# Antibody mutations against a SnoaL-like protein

The starting design is an antibody Fv modelled against a SnoaL-like domain-containing protein from Pseudomonadota. Every structure and binding change here is computed, not measured.

Target sequence: MNSSSKELYTEQIRTYLAALERGDVGAICALFTPDAQIFSPFLGWMKPAPFFAKVNAASGKSTITPIDICVSATGAPRATGYFIYDWGLKDGSAVRFECVDVFEFDENAIIERMIIVYDTYPIRSTVGDKYA

Starting design: VH: QVQLVQSGAEVKKPGSSVKVSCKASGYTFTEYSISWVRQAPGQGLEWIGGIKFRYGTINYNAKFQGRVTITVDKSTTTAYMELSSLRSEDTAVYFCARTALGESSPRGEVWGQGTTVTVSS VL: DIQMTQSPSSLSASVGDRVTITCKASQSVSIALAWYQQKPGKAPKFLIYAARLLASGVPDRFSGSGSGTDFTLTISSLQPEDFATYFCQQSLNTSKTFGQGTKLEIK

Predicted starting complex, target first:
Amino acid sequence: MNSSSKELYTEQIRTYLAALERGDVGAICALFTPDAQIFSPFLGWMKPAPFFAKVNAASGKSTITPIDICVSATGAPRATGYFIYDWGLKDGSAVRFECVDVFEFDENAIIERMIIVYDTYPIRSTVGDKYA
Amino acid sequence: QVQLVQSGAEVKKPGSSVKVSCKASGYTFTEYSISWVRQAPGQGLEWIGGIKFRYGTINYNAKFQGRVTITVDKSTTTAYMELSSLRSEDTAVYFCARTALGESSPRGEVWGQGTTVTVSS
Amino acid sequence: DIQMTQSPSSLSASVGDRVTITCKASQSVSIALAWYQQKPGKAPKFLIYAARLLASGVPDRFSGSGSGTDFTLTISSLQPEDFATYFCQQSLNTSKTFGQGTKLEIK
Repeated sequence: MNSSSKELYTEQIRTYLAALERGDVGAICALFTPDAQIFSPFLGWMKPAPFFAKVNAASGKSTITPIDICVSATGAPRATGYFIYDWGLKDGSAVRFECVDVFEFDENAIIERMIIVYDTYPIRSTVGDKYA
Repeated sequence: QVQLVQSGAEVKKPGSSVKVSCKASGYTFTEYSISWVRQAPGQGLEWIGGIKFRYGTINYNAKFQGRVTITVDKSTTTAYMELSSLRSEDTAVYFCARTALGESSPRGEVWGQGTTVTVSS
Repeated sequence: DIQMTQSPSSLSASVGDRVTITCKASQSVSIALAWYQQKPGKAPKFLIYAARLLASGVPDRFSGSGSGTDFTLTISSLQPEDFATYFCQQSLNTSKTFGQGTKLEIK
């Protein structure tokens, strides 16, 4: 993998995390192909627009603390963002969890798949009905 | 060696269908996308549709809504594009191309040789 | 559909010239922009992806820039083999629209 591809995936993920923190659904969705697939532990597979609309509707103020961004050791068009999510919910409650998002990129480094990975156990009672 | 070999030229009547094949060799078929592009005589390029084997997704240019079908046979590493209800304006050279999945490796994008389809009465 | 408009439609230049071709999208395509070169009777040749990254085997006299709606392909010092038609393509949405092309001719 040359450094240009690695640098571009890293920049796309940084842009994603910043847009997620400010709740900018338009900026978030601009990083994805329209037919991209997102896996959420609570919501299953969804396309970007409906997924981030649900997140936005459930969210109040949030803080994203990036920890690291890792690229594929094999040169695959894949990278991860590892961060702490202080997720404020619209009902005034809040949850804090560590999250790893796994990103897969298309031929133009646009995100075409994202798998959200985190431990749901600490947050099930707080979050589960907020998407309903 | 990476190679895409397409089926031969076709002469078709309006209202009929054409199915163009694209045999891929020299790489792992499921790590790349296949796209179909056409070019009418003296005209620019027009994207028809494409498939990403890894995810099983197929997308079409809305202009061809309901007239184009892209299929694959993984056992023969062959992609197909079928265009139905042919019109004279469908006369073009039809290309298949393998596109990288955002990969900047030296493998790059590879094109088939093109298939000339002529639609005339 | 996202429309891609190239400028100019054609241009004449000499070997050694710096050449710039532009491509404008009717709405933002982020960085989902590729450039292709095509010579008569040949399949297109992939030059640039993600607006600015060179495809494998493309000489570094080619460069791309831009994001959103305005994109530029530059050839820093034109060579005899660079006379061709150039196309941009957006690939953000499922329609993947090409520009109409820019024919680059020897002066």

Numbering runs sequentially along each chain. Binder residues are marked VH or VL, and unmarked residues belong to the target.

VL sits over a target loop, where VL S91 and the VL A50 backbone hydrogen-bond to N108 and VL K96 forms a salt bridge with E107. Nearby, VL I31 rests against L8 and I110. VH K52 pairs with E112, VH Y55 hydrogen-bonds to E104, and VH L101 meets P77. This design is the first baseline.

## VL S91->Y

Problem: What happens when this CDR-L3 serine becomes tyrosine?

Solution: Computed binding goes down sharply. Serine hydrogen-bonds to N108, whereas the mutant cannot be placed reliably on the target. The ring may be too bulky, but there are no contacts to confirm that.

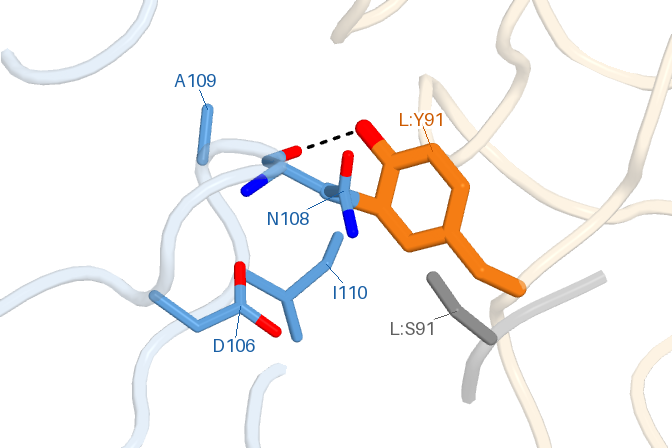
VL S91->Y near D106, N108 and I110, with the old side chain gray, the new one orange and target residues blue. Dashes in these pictures mark polar contacts in a single prediction; some don't hold up in repeat predictions, and the text doesn't count them.

## VH Y55->R / VH E103->N / VL A50->Y

Problem: How does the design fare with CDR-H2, CDR-H3 and CDR-L2 mutated together?

Solution: It underperforms badly in silico. In the baseline, VH Y55 bonds to E104, VH E103 grazes G75 and VL A50 holds N108. The mutant has no dependable modelled arrangement, and no single mutation can be blamed.

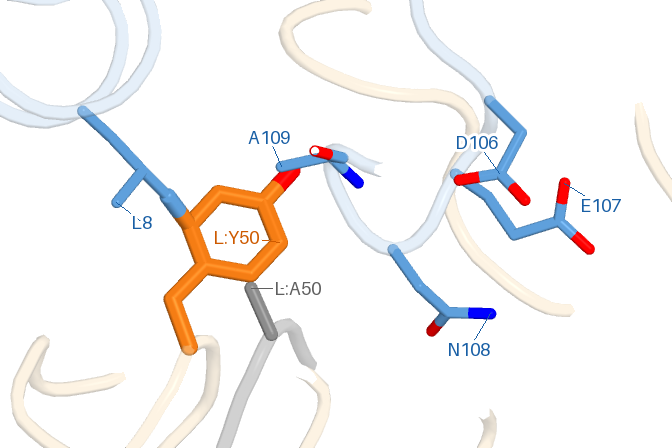
VL A50->Y near L8, E107 and N108.

## VL S91->T

Problem: Can threonine stand in for this serine?

Solution: The mutant is a poorer predicted binder. Threonine keeps the hydrogen bond to N108 and adds a backbone bond, but the VL A50 backbone loses its own bond to that residue. The extra methyl group may shift how VL sits on the loop.

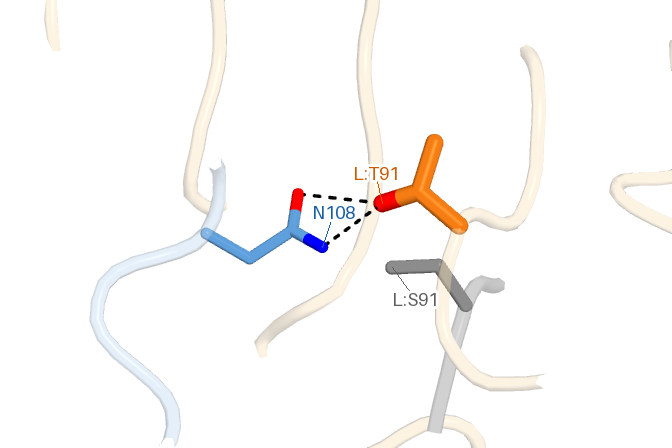
VL S91->T beside N108.

## VH Y55->L

Problem: What follows from replacing this CDR-H2 tyrosine with leucine?

Solution: Computed binding goes up, and the mutant becomes the baseline. Tyrosine bonds to E104 and lies against E112 and R113, while leucine settles among D35, Q37 and E112. VH K52 gains a salt bridge to D35, VH E103 bonds to S5, and VL L92 meets I110. A compact nonpolar side chain seems to let the wider interface fit better.

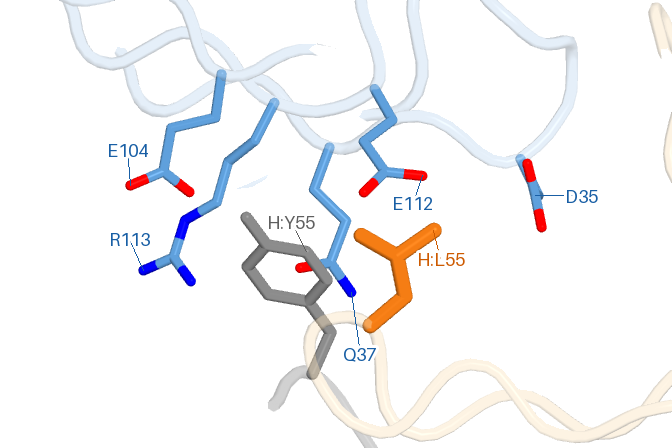
VH Y55->L among D35, Q37, E104, E112 and R113.

## VH L101->K

Problem: What does a positive charge do at this CDR-H3 position?

Solution: Predicted binding is about unchanged, so leucine stays. In the current baseline it touches D106, whereas lysine lies against P77 and forms a salt bridge with E112. The cost of taking the charge out of water may offset that pairing.

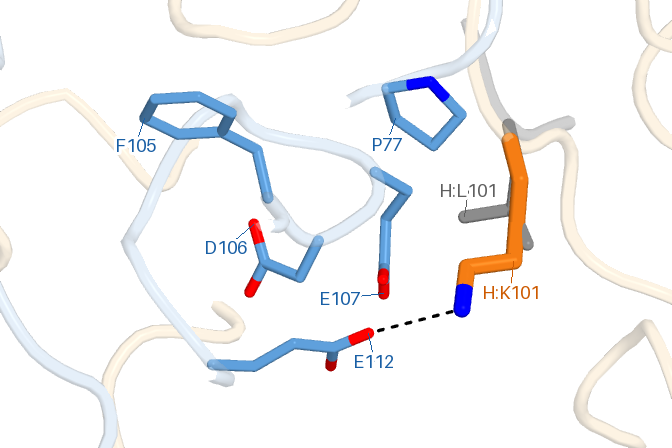
VH L101->K near P77, D106 and E112.

## VH S104->A

Problem: Does removing this CDR-H3 hydroxyl matter?

Solution: Computed binding holds about level, and the baseline stands. Serine hydrogen-bonds to the backbone of T74 and G75. Alanine still rests on G75 and bonds to it backbone to backbone, which may make the hydroxyl dispensable.

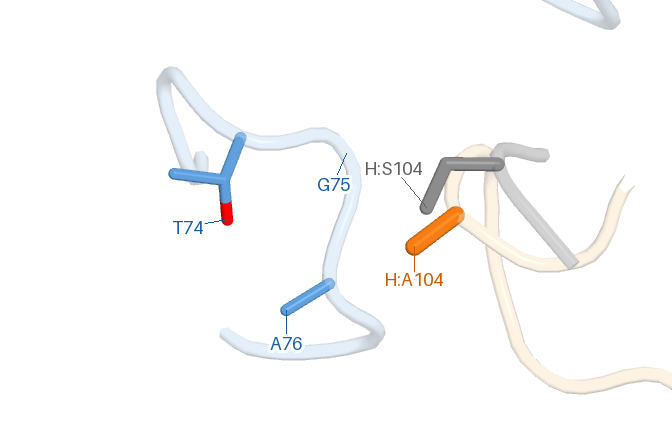
VH S104->A beside T74, G75 and A76.

## VH L55->T

Problem: How does threonine compare with leucine in CDR-H2?

Solution: The mutation is expected to hurt. Leucine fits against D35, Q37 and E112, but threonine only brushes E112, and the salt bridge from VH K52 to D35 disappears. The shorter, more polar side chain probably leaves this space underfilled.

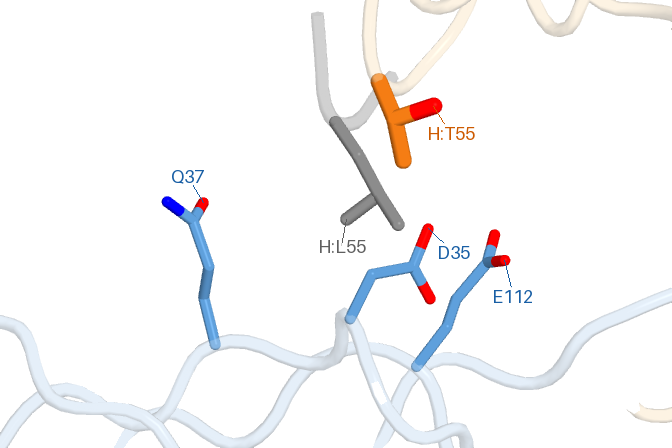
VH L55->T near D35, Q37 and E112.

## VL S91->D

Problem: What is the effect of aspartate facing N108?

Solution: By the model, this mutant is far less likely to bind. Like serine, aspartate hydrogen-bonds to N108, but it brings a negative charge close to E107, making repulsion a likely cause. Farther away, VH L55 loses Q37 and VH E103 loses a bond to S5.

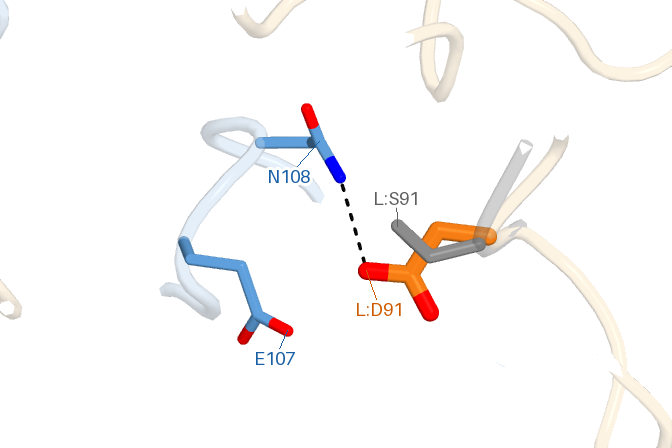
VL S91->D beside E107 and N108.

## VH E103->D

Problem: What if this CDR-H3 acid is shortened?

Solution: The mutant performs about the same in silico and is not carried forward. Both acids rest against S5 and hydrogen-bond to its side chain and backbone, so either length appears adequate. An added bond from VL Y49 to S5 brings no clear gain.

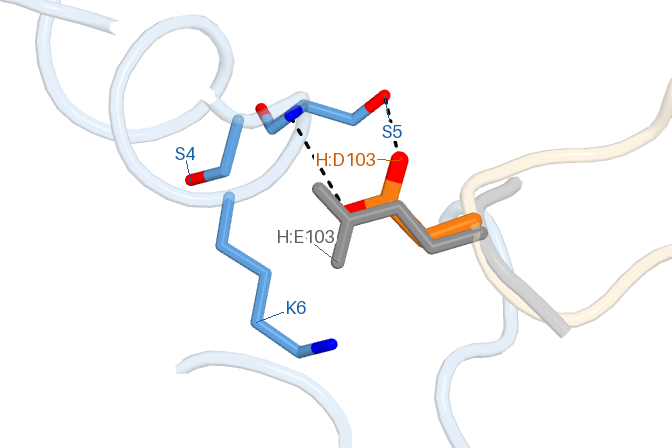
VH E103->D near S4, S5 and K6.

## VH L55->K / VH E103->D / VL S91->R

Problem: How does that aspartate fare alongside two new positive charges?

Solution: Computed binding goes down. VH K55 trades leucine's packing for a salt bridge with E112, VH D103 stays on S5 but bonds only to its backbone, and VL R91 touches N108 without serine's hydrogen bond. Because VH E103->D is neutral alone, suspicion falls on the other mutations, though their effects cannot be separated.

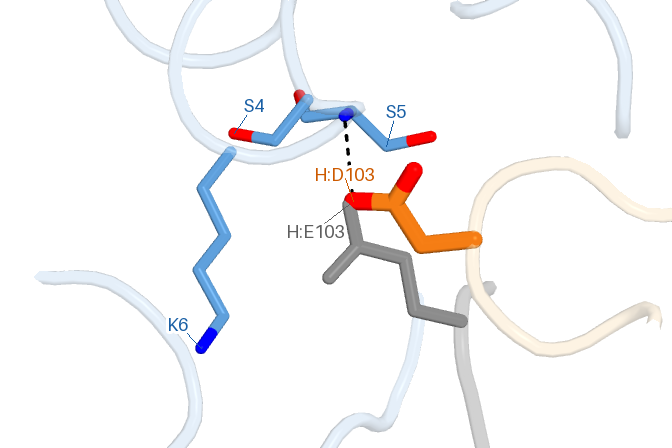
VH E103->D in the combined mutant, near S4, S5 and K6.

## VL L92->R

Problem: What comes of swapping this CDR-L3 leucine for arginine?

Solution: The mutant is a better predicted binder and becomes the baseline. Leucine leans on I110, whereas arginine hydrogen-bonds to the backbone of A30 and F32. VH T57 also gains a bond to D35. Arginine's reach and hydrogen-bond donors plausibly suit the carbonyl groups at the end of this target helix.

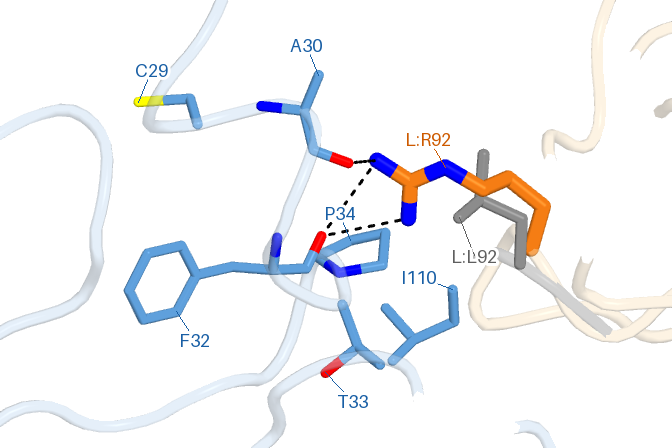
VL L92->R near A30, F32 and I110.

## VH L55->S

Problem: How does serine serve at this CDR-H2 position?

Solution: It is expected to hurt greatly. Leucine contacts D35, Q37 and E112, with a backbone bond to Q37, while serine scarcely reaches D35. Packing against S5, G75 and I110 is also lost elsewhere. As with threonine, missing nonpolar bulk may unsettle the interface.

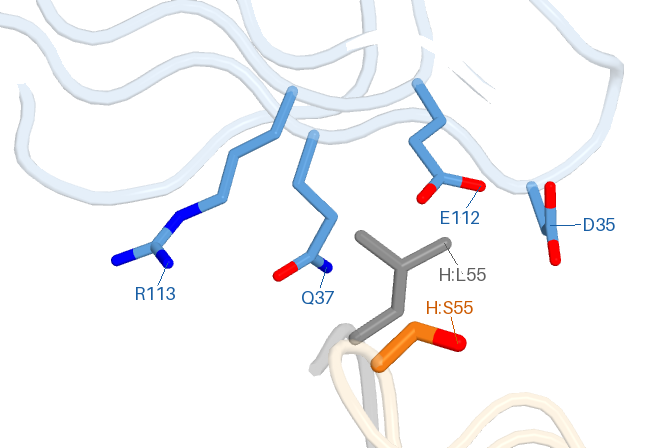
VH L55->S near D35, Q37, E112 and R113.

## VL A34->Y

Problem: What happens when this CDR-L1 alanine grows to tyrosine?

Solution: The mutant underperforms in silico. Alanine hardly contacts N108, while tyrosine presses against and hydrogen-bonds to both E107 and N108. However, VH E103 and VH S104 lose their bonds to G75, so the local gain may come at the expense of CDR-H3.

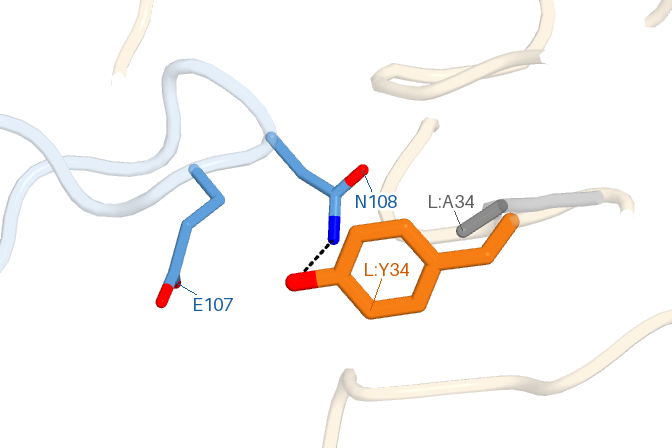
VL A34->Y beside E107 and N108.

## VH T99->S / VH E109->Q / VL Y49->S

Problem: What do these CDR-H3 and VL framework mutations do together?

Solution: The mutant outperforms the baseline in silico and replaces it. Beforehand, neither VH residue has a steady target contact, and VL Y49 only skims S5, E107 and N108. Now VH S99 rests against E107, VH Q109 hydrogen-bonds to it, and VL S49 bonds to its backbone. The VH A100 backbone engages E107 too. Less bulk and less negative charge may accommodate this glutamate, but no individual mutation can take the credit.

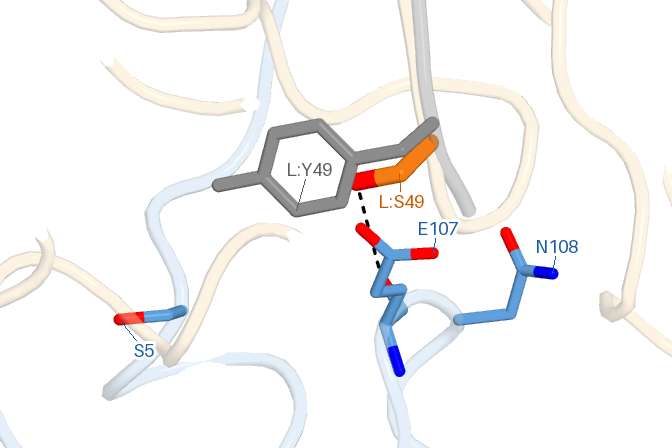
VL Y49->S near S5, E107 and N108.

## The final design

The best design carries VH Y55->L / VH T99->S / VH E109->Q / VL Y49->S / VL L92->R. It is a far better predicted binder than the start, with a confidently modelled interface.

Final sequence: VH: QVQLVQSGAEVKKPGSSVKVSCKASGYTFTEYSISWVRQAPGQGLEWIGGIKFRLGTINYNAKFQGRVTITVDKSTTTAYMELSSLRSEDTAVYFCARSALGESSPRGQVWGQGTTVTVSS VL: DIQMTQSPSSLSASVGDRVTITCKASQSVSIALAWYQQKPGKAPKFLISAARLLASGVPDRFSGSGSGTDFTLTISSLQPEDFATYFCQQSRNTSKTFGQGTKLEIK

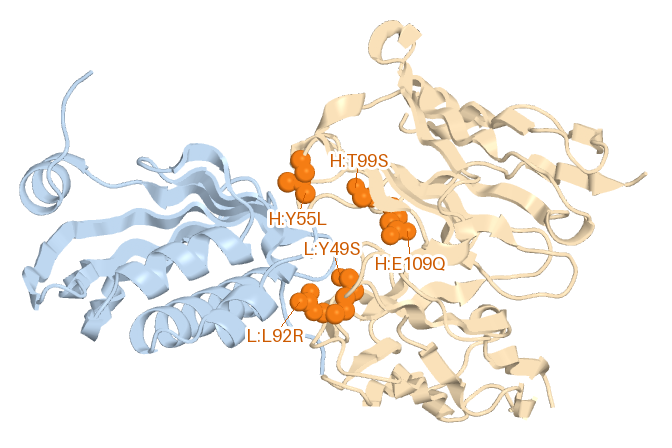
The final complex, with the target pale blue, the binder pale orange and side chains that differ from the start as orange spheres.

## What this target wants

At the loop holding E107 and N108, the predictions favor small or neutral polar partners: serine at VL 91, and VH S99, VH Q109 and VL S49 as a group. Beside D35, Q37 and E112, they favor leucine at VH 55, with VH K52 pairing with the acids. Arginine at VL 92 adds a hold on the backbone around F32. VH 101, 103 and 104 each tolerate the substitution tested alone.

The predictions disfavor added bulk or negative charge at VL 91, small polar residues at VH 55, and tyrosine at VL 34. A new hydrogen bond or salt bridge does not ensure better computed binding, so each is best weighed against what the rest of the interface loses.